# Side-chain swaps in a minibinder for a Pleurotus DUF952 domain-containing protein

The target is a DUF952 domain-containing protein from Pleurotus.

Target sequence: MANIHQATYVYKLVHPTTPPPDPLPASLPLSELDVQSGFIHLSTARQVPGTLKLFFTNEPRMYVLRIPIKAIEKDLRWEAPSVPVSGDGDAESTFPHLYNGTLGSAEVESVALWEKGEGTWDNVLGTEEVTSWLFD

Starting minibinder: MTREERIERLLRRMLALLEAKLAEMEERGIDPNNENYSMVESFMQNIKEVLENGEFEEFVDLFSLDAVQYAMSHFEESDHDVFYELAEIIRSR

The two are predicted to dock like this:
Amino acid sequence: MANIHQATYVYKLVHPTTPPPDPLPASLPLSELDVQSGFIHLSTARQVPGTLKLFFTNEPRMYVLRIPIKAIEKDLRWEAPSVPVSGDGDAESTFPHLYNGTLGSAEVESVALWEKGEGTWDNVLGTEEVTSWLFD
Amino acid sequence: MTREERIERLLRRMLALLEAKLAEMEERGIDPNNENYSMVESFMQNIKEVLENGEFEEFVDLFSLDAVQYAMSHFEESDHDVFYELAEIIRSR
């Protein structure tokens, strides 16, 4: 991976207690974290597996929204973490945050529902369905 | 102290923070299906498992700086020191 500015997609993890409506509305509800932060938290393809394995270990399923960067780039910012590390702007040091925008039917290209069941996220992440869909 | 001892000490501090956070949420009557509850519970479970099996570097390898930031965002600034140290451990790998 040479440069995050050459990526095509960013992703939104959506917890199954607030499933995205089908069809998608013009504006999806914000998570509590997004409200508190003042921006919508998004992930790169590389960031999704760790988040699932670390923080959603016991969830039997998760929704993942695939979003073309071009659909939101006006309001998308790539920000360094607030942790005190020397950030130089490489892809692993910055995070996609969506300011003043919405996520809905106009922005979201595809909605996936990944069923883990009682298995592992590694099993799900290793399937062709996921590996062919979750990319920069 | 060794790198593994540093990681273990850090994880025990993080576990204490997460236990306090979970207890606070339970006291407030937060539904166990709540996203933040699920995140805290999952993170706690992973830390407890690592403290038991000693696979500290394998656990640290799961983190990127964005994962540290994500976890840290759930806590007040006064609790951020442990996340700053975790970030340093990740970068020194």

All structures and binding changes here are computational predictions, unconfirmed by measurement.

## A87G and R91A

Each design is built on and compared with the template, the best sequence so far. A87G and R91A shorten two side chains in binder helix 4. A87 rests against target V83, while R91 lies along target V85 and hydrogen-bonds to the S86 backbone.

Predicted affinity is essentially unchanged, and the template stays. G87 only grazes its neighbours, and A91 keeps V85 but loses the hydrogen bond, which suggests that bond contributes little.

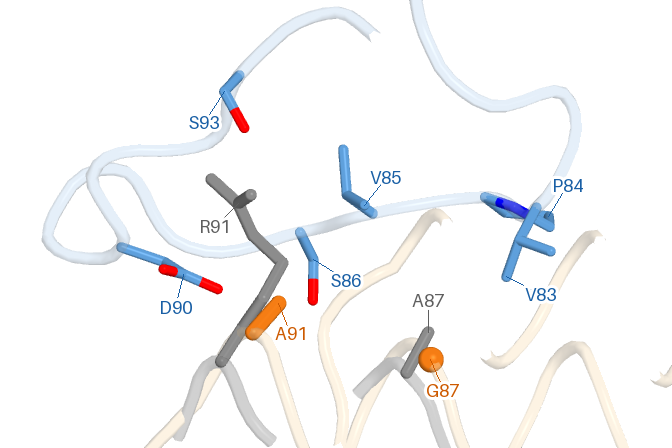
R91A and A87G near target V83, V85 and S86, with old side chains gray, new ones orange and target residues blue. In every panel, a dashed line is a polar contact in that particular model; the discussion ignores those that don't recur across predictions.

## F43W and F63L

Binder F43, in helix 2, touches target F55, and F63, in helix 3, touches target L54. F43W enlarges one ring and F63L removes the other.

Predicted affinity falls sharply, so both swaps are dropped. No reliable pose emerges, leaving no contacts to interpret. Tryptophan may be too bulky here, but either swap could be responsible.

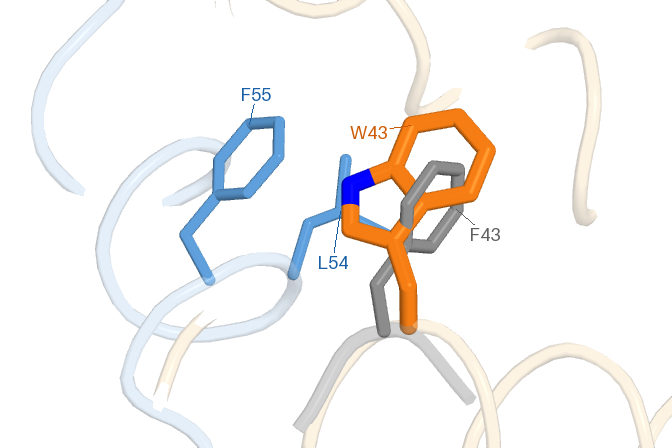
F43W beside target L54 and F55.

## Q69E and Y84R

Both swaps introduce charge. Binder Q69, in helix 3, contacts target P81 and hydrogen-bonds to the backbone and side chain of S82. Y84, in helix 4, covers target V83 and P84.

The design is level with the template by the score and is not adopted. E69 retains P81 and the backbone bond, while R84 retains P84. The lost contacts with this target loop appear to matter little, unless the swaps offset each other.

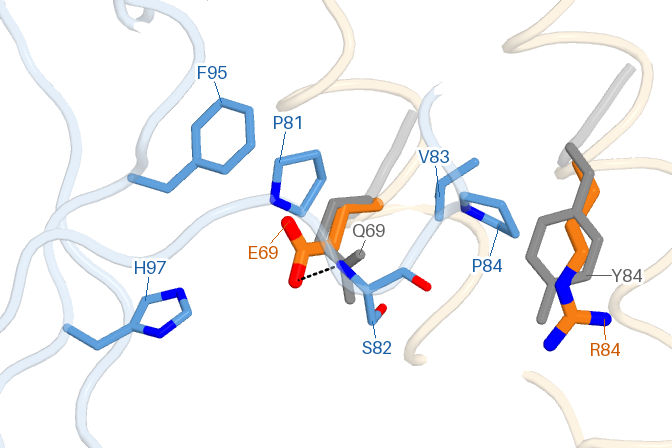
Q69E and Y84R along target P81 to P84.

## N33S, F43Y and Q69Y

N33S alters a binder loop residue that brushes target H15 and T17. F43Y adds a hydroxyl to the ring against target F55, and Q69Y replaces the amide bonded to target S82.

Predicted affinity is much lower, and the template stands. S33 skims T17, Y43 still meets F55, and Y69 touches P81 without bonding to S82. Those lost bonds may count, as may a polar hydroxyl in a greasy contact.

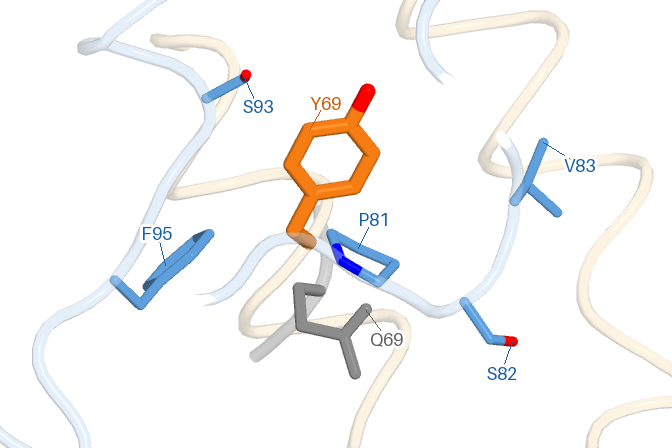
Q69Y near target P81, S82 and F95.

## F59M and L65F

In binder helix 3, F59 leans on target L54, and L65 on target P81 and F95. The swaps are F59M and L65F.

This design is inferior by the score and is set aside. M59 hardly reaches L54, whereas F65 adds target V85 to its partners. Thinner coverage of L54 or extra bulk at 65 could outweigh that addition.

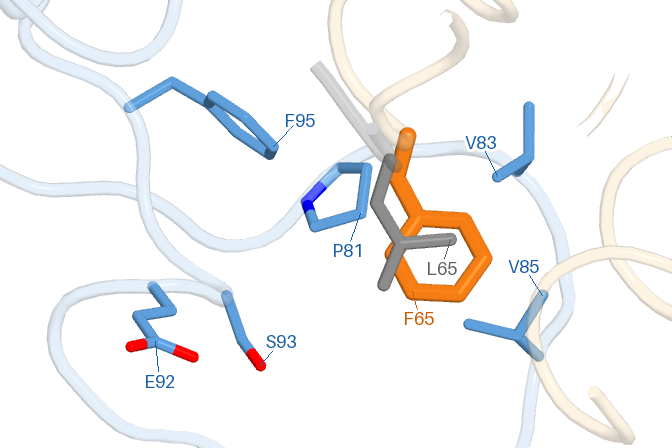
L65F among target P81, V85 and F95.

## S42H, L62Y and L65I

Binder S42, in helix 2, nestles against target F55, F56 and T57 and bonds to the T57 backbone. L62 contacts target L54, and L65 contacts P81 and F95. They become histidine, tyrosine and isoleucine, respectively.

Predicted affinity falls steeply, and none is kept. The complex cannot be modelled with confidence. A ring may not fit where a small serine approaches the target backbone, though the other swaps remain suspects.

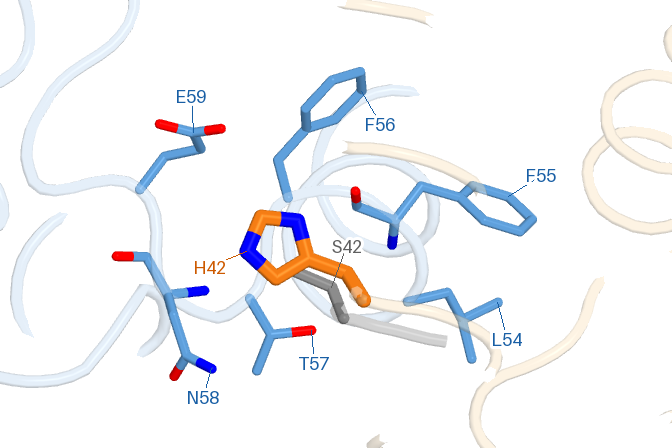
S42H beside the target stretch from L54 to E59.

## M39L and L65G

M39L changes a binder helix 2 residue touching target F55. L65G removes the side chain lying against target P81 and F95.

Predicted affinity rises, and this design becomes the template. L39 reaches both F55 and F56, while G65 sits only loosely near the target. Binder S42 gains bonds to the target's L54 and F56 backbone, and binder N36 bonds to target Q36. Leucine may suit the aromatic pair, and less bulk at 65 may let the helices settle differently.

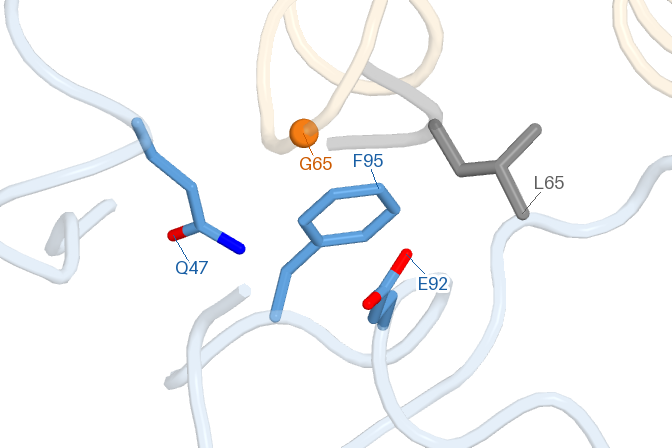
L65G near target Q47, E92 and F95, with the old binder laid onto the new pose.

## K48R, L62V and D66S

Binder K48, in helix 2, has no persistent target partner. In the current template, L62 touches target K53 and L54, while D66 contacts Q47 and F95 and bonds to S43. The swaps are K48R, L62V and D66S.

Predicted affinity is higher, and all three carry forward. R48 also lacks a lasting contact. V62 and S66 both meet target G50, and the S66 backbone bonds to T51. Binder E35 gains bonds to target T17 and T18. Since glycine leaves the target helix exposed, shorter side chains probably allow a closer approach.

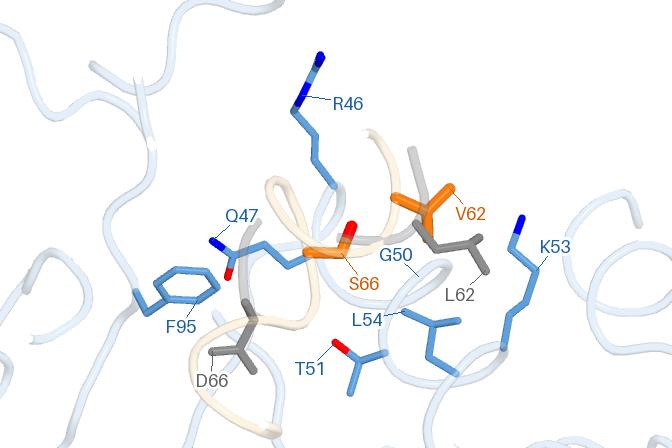
D66S and L62V facing target Q47, G50, T51 and L54.

## N36T, L39F and A67L

Binder N36, in helix 2, touches target E32 and bonds to Q36. L39 contacts target F55 and F56, and A67, in helix 3, contacts F55. N36T, L39F and A67L replace them.

The result is inferior by the score, leaving the template in place. T36 bonds to E32, F39 loses F56, and L67 spreads over G50, T51 and F55. Binder E35 loses its threonine bonds and S42 its L54 bond, so added bulk may be displacing helix 2.

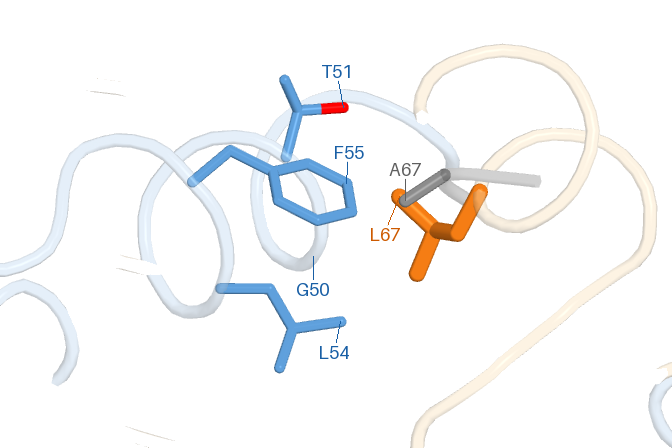
A67L against target G50, T51, L54 and F55.

## F59Y and A67D

F59Y adds a hydroxyl to the binder ring on target L54. A67D puts a charge where a methyl group meets target F55.

Predicted affinity drops heavily, and the pair is discarded. Y59 stays on L54, but D67 leaves F55 for F95 and bonds to target H41 and H97. Binder E35 and S42 again lose bonds. The new bonds may not repay the cost of taking a carboxylate out of water.

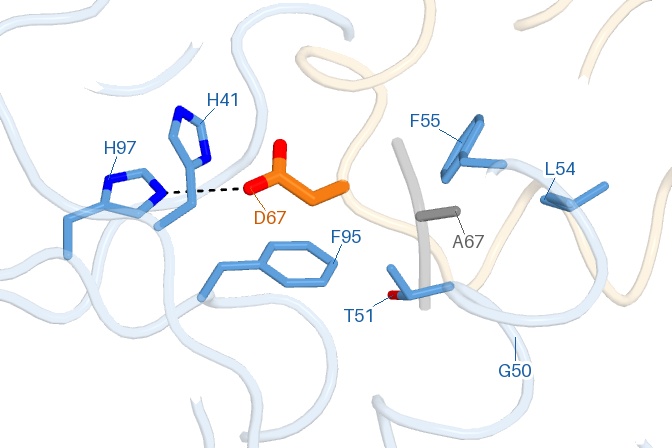
A67D among target H41, F55, F95 and H97.

## N46Y and A87F

Binder N46, in helix 2, touches target L54 and bonds to T57 and to the backbone of K53 and L54. A87 now rests on target V85. N46Y and A87F make both aromatic.

Predicted affinity is lower, so the template is retained. F87 finds target P81, while Y46 keeps the L54 contact but none of the hydrogen bonds. Asparagine's compact amide likely suits the exposed backbone at the end of the target helix.

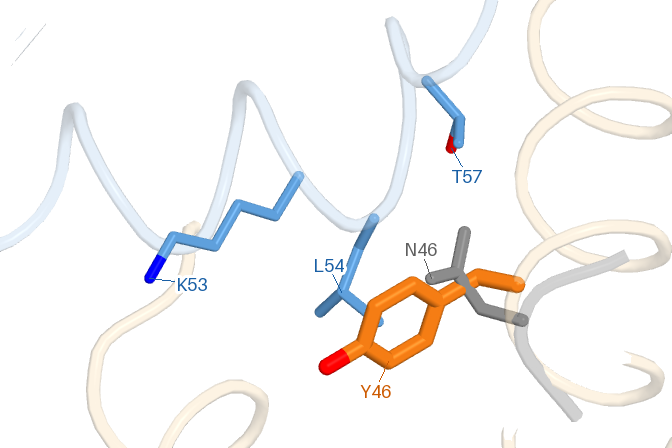
N46Y next to target K53, L54 and T57.

## S64G and Y70F

In binder helix 3, S64 only grazes target V85 and F95, whereas Y70 lies among target L33, H41, T51, F55 and F56. S64G removes one side chain and Y70F removes the other's hydroxyl.

Predicted affinity falls, and neither swap is kept. G64 has no stable partner, and F70 holds only F55. The hydroxyl may help seat the ring in this partly polar pocket, although glycine could also loosen the helix.

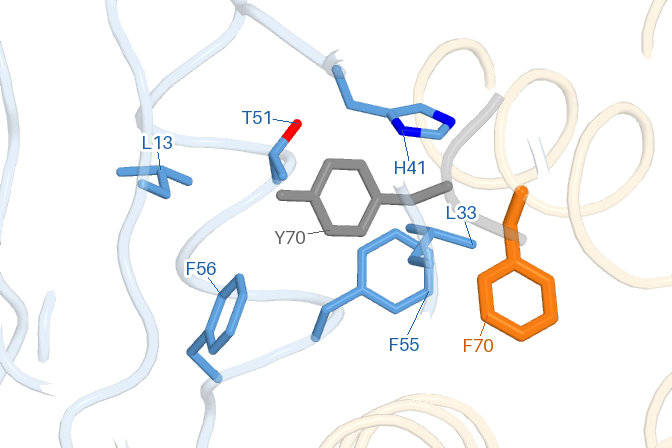
Y70F among target L33, H41, T51, F55 and F56.

## F43Y, F63I and Y84L

Binder F43 touches target F55 and shares a backbone hydrogen bond with L54. F63 contacts target L54, and Y84 contacts V83. They change to tyrosine, isoleucine and leucine, respectively.

The design is far inferior by the score and goes no further. Y43 contacts L54 and F55 without the backbone bond, I63 stays on L54, and L84 skims S82. Binder E35 and S42 also lose bonds. Every enlargement at 43 has accompanied a large fall, hinting at limited room.

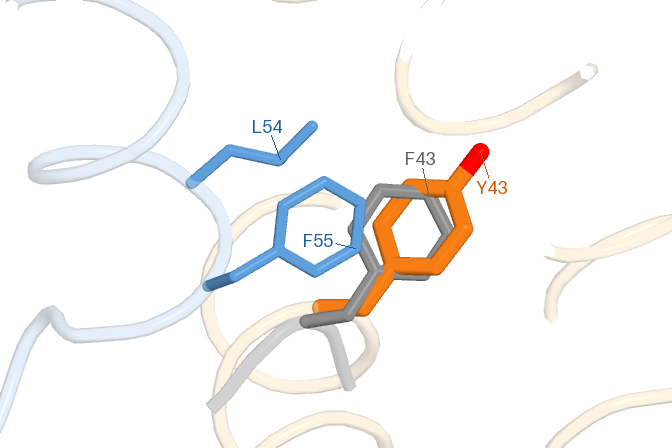
F43Y beside target L54 and F55.

## F43L and H74L

F43L shrinks the binder side chain against target F55. H74L replaces a helix 3 histidine that only brushes target L33 and F55.

Here predicted affinity rises, making this the new template. L43 preserves the F55 contact and the backbone bond to L54, and L74 settles against L33 and F55. Binder F63 now reaches F55, and Q69 bonds to target H97 and the L42 backbone. Together, the leucines seem to enclose F55 better.

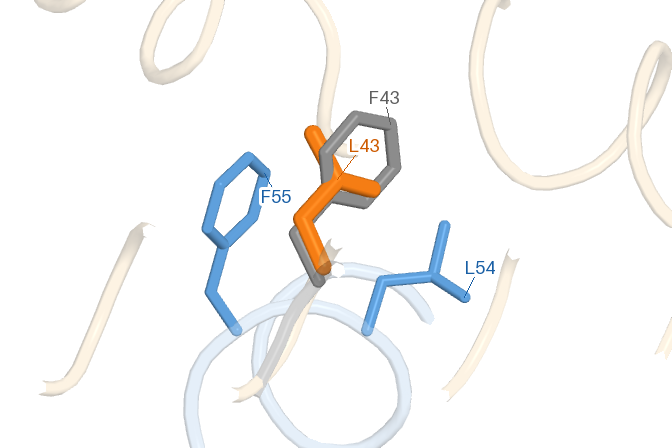
F43L beside target L54 and F55.

## E35D, S64T and A67V

Binder E35, in helix 2, lies against target H15 and bonds to T17 and T18. S64 grazes target S93 and F95, and A67 touches L54 and F55. E35D shortens the acid, while S64T and A67V add branching.

Predicted affinity is far lower, and the template holds. D35 bonds to H15 and T17 but misses T18, and T64 has no regular partner. V67 adds G50, while binder S66 loses G50 and its T51 bond. Valine may wedge the helices apart, and aspartate may be too short.

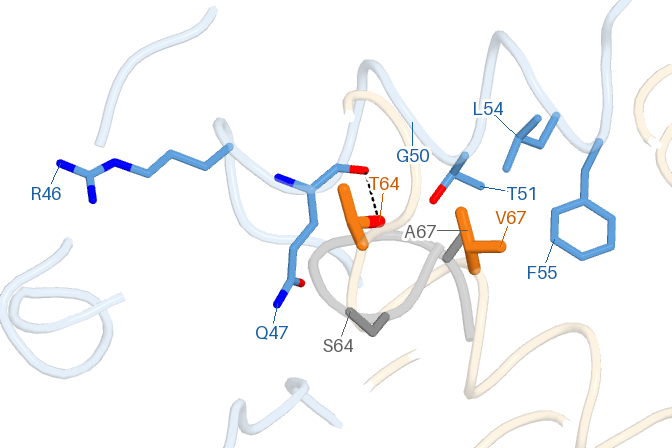
A67V and S64T near target Q47, G50, T51, L54 and F55.

## E35V and A67L

E35V removes the binder carboxylate bonded to target T17 and T18. A67L enlarges the side chain against target L54 and F55.

Predicted affinity falls a long way, and both swaps are dropped. V35 keeps only H15, and L67 makes merely glancing contact with L54 and F55. Lost polar bonds and a poor fit at 67 are both plausible causes.

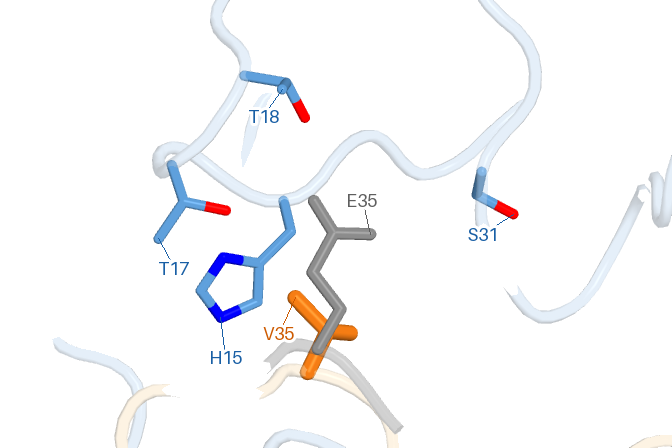
E35V near target H15, T17 and T18.

## L39V and R91Y

Binder L39 contacts target F55 and F56, while R91 no longer has a consistent partner. The swaps are L39V and R91Y.

By the score this design is inferior, so the template remains. V39 still touches both rings, and Y91 reaches target P81 and S93, but binder E35 loses its threonine bonds. Either swap might shift helix 2, and the contacts do not say which.

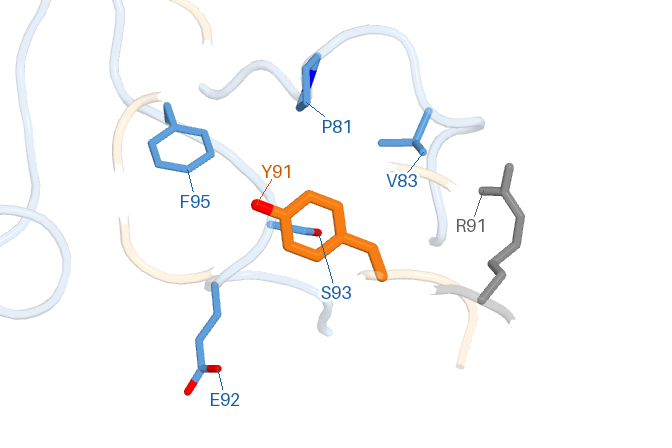
R91Y near target P81 and S93, with the old binder laid onto the new pose.

## What this target wants from a binder

The best design carries M39L, F43L, K48R, L62V, L65G, D66S and H74L. Its interface is modelled confidently, and its predicted affinity is much higher than at the start.

Final minibinder: MTREERIERLLRRMLALLEAKLAEMEERGIDPNNENYSLVESLMQNIREVLENGEFEEFVDVFSGSAVQYAMSLFEESDHDVFYELAEIIRSR

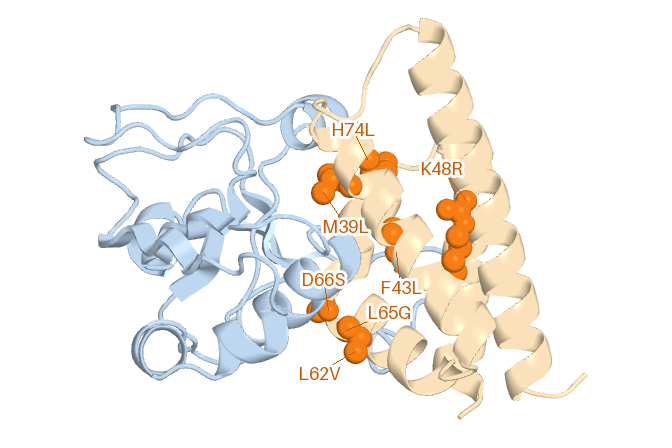
The final complex, with the target pale blue, the binder pale orange and side chains that differ from the start as orange spheres.

Because swaps always came in groups, single-position preferences are inferences. The predictions favor a snug hydrophobic cover for target L54 and F55, supplied by binder L39, L43, F59, F63, A67 and L74. Binder Y70 extends that cover toward target L33 and H41. Small residues at binder 62, 65 and 66 appear to let helix 3 approach the target helix around G50.

Around this core, the predictions favor polar side chains of suitable length. Binder S42 and N46 bond to the target backbone near L54, E35 reaches target T17 and T18, and Q69 bonds to target H97. Helix 4 contacts seem less important.

The swaps to avoid, by these predictions, are larger rings at binder 43, rings at 42 or 46, anything bigger than alanine at 67, shortening E35, and removing the Y70 hydroxyl. New contacts appear to offer little when they displace this core or its hydrogen bonds.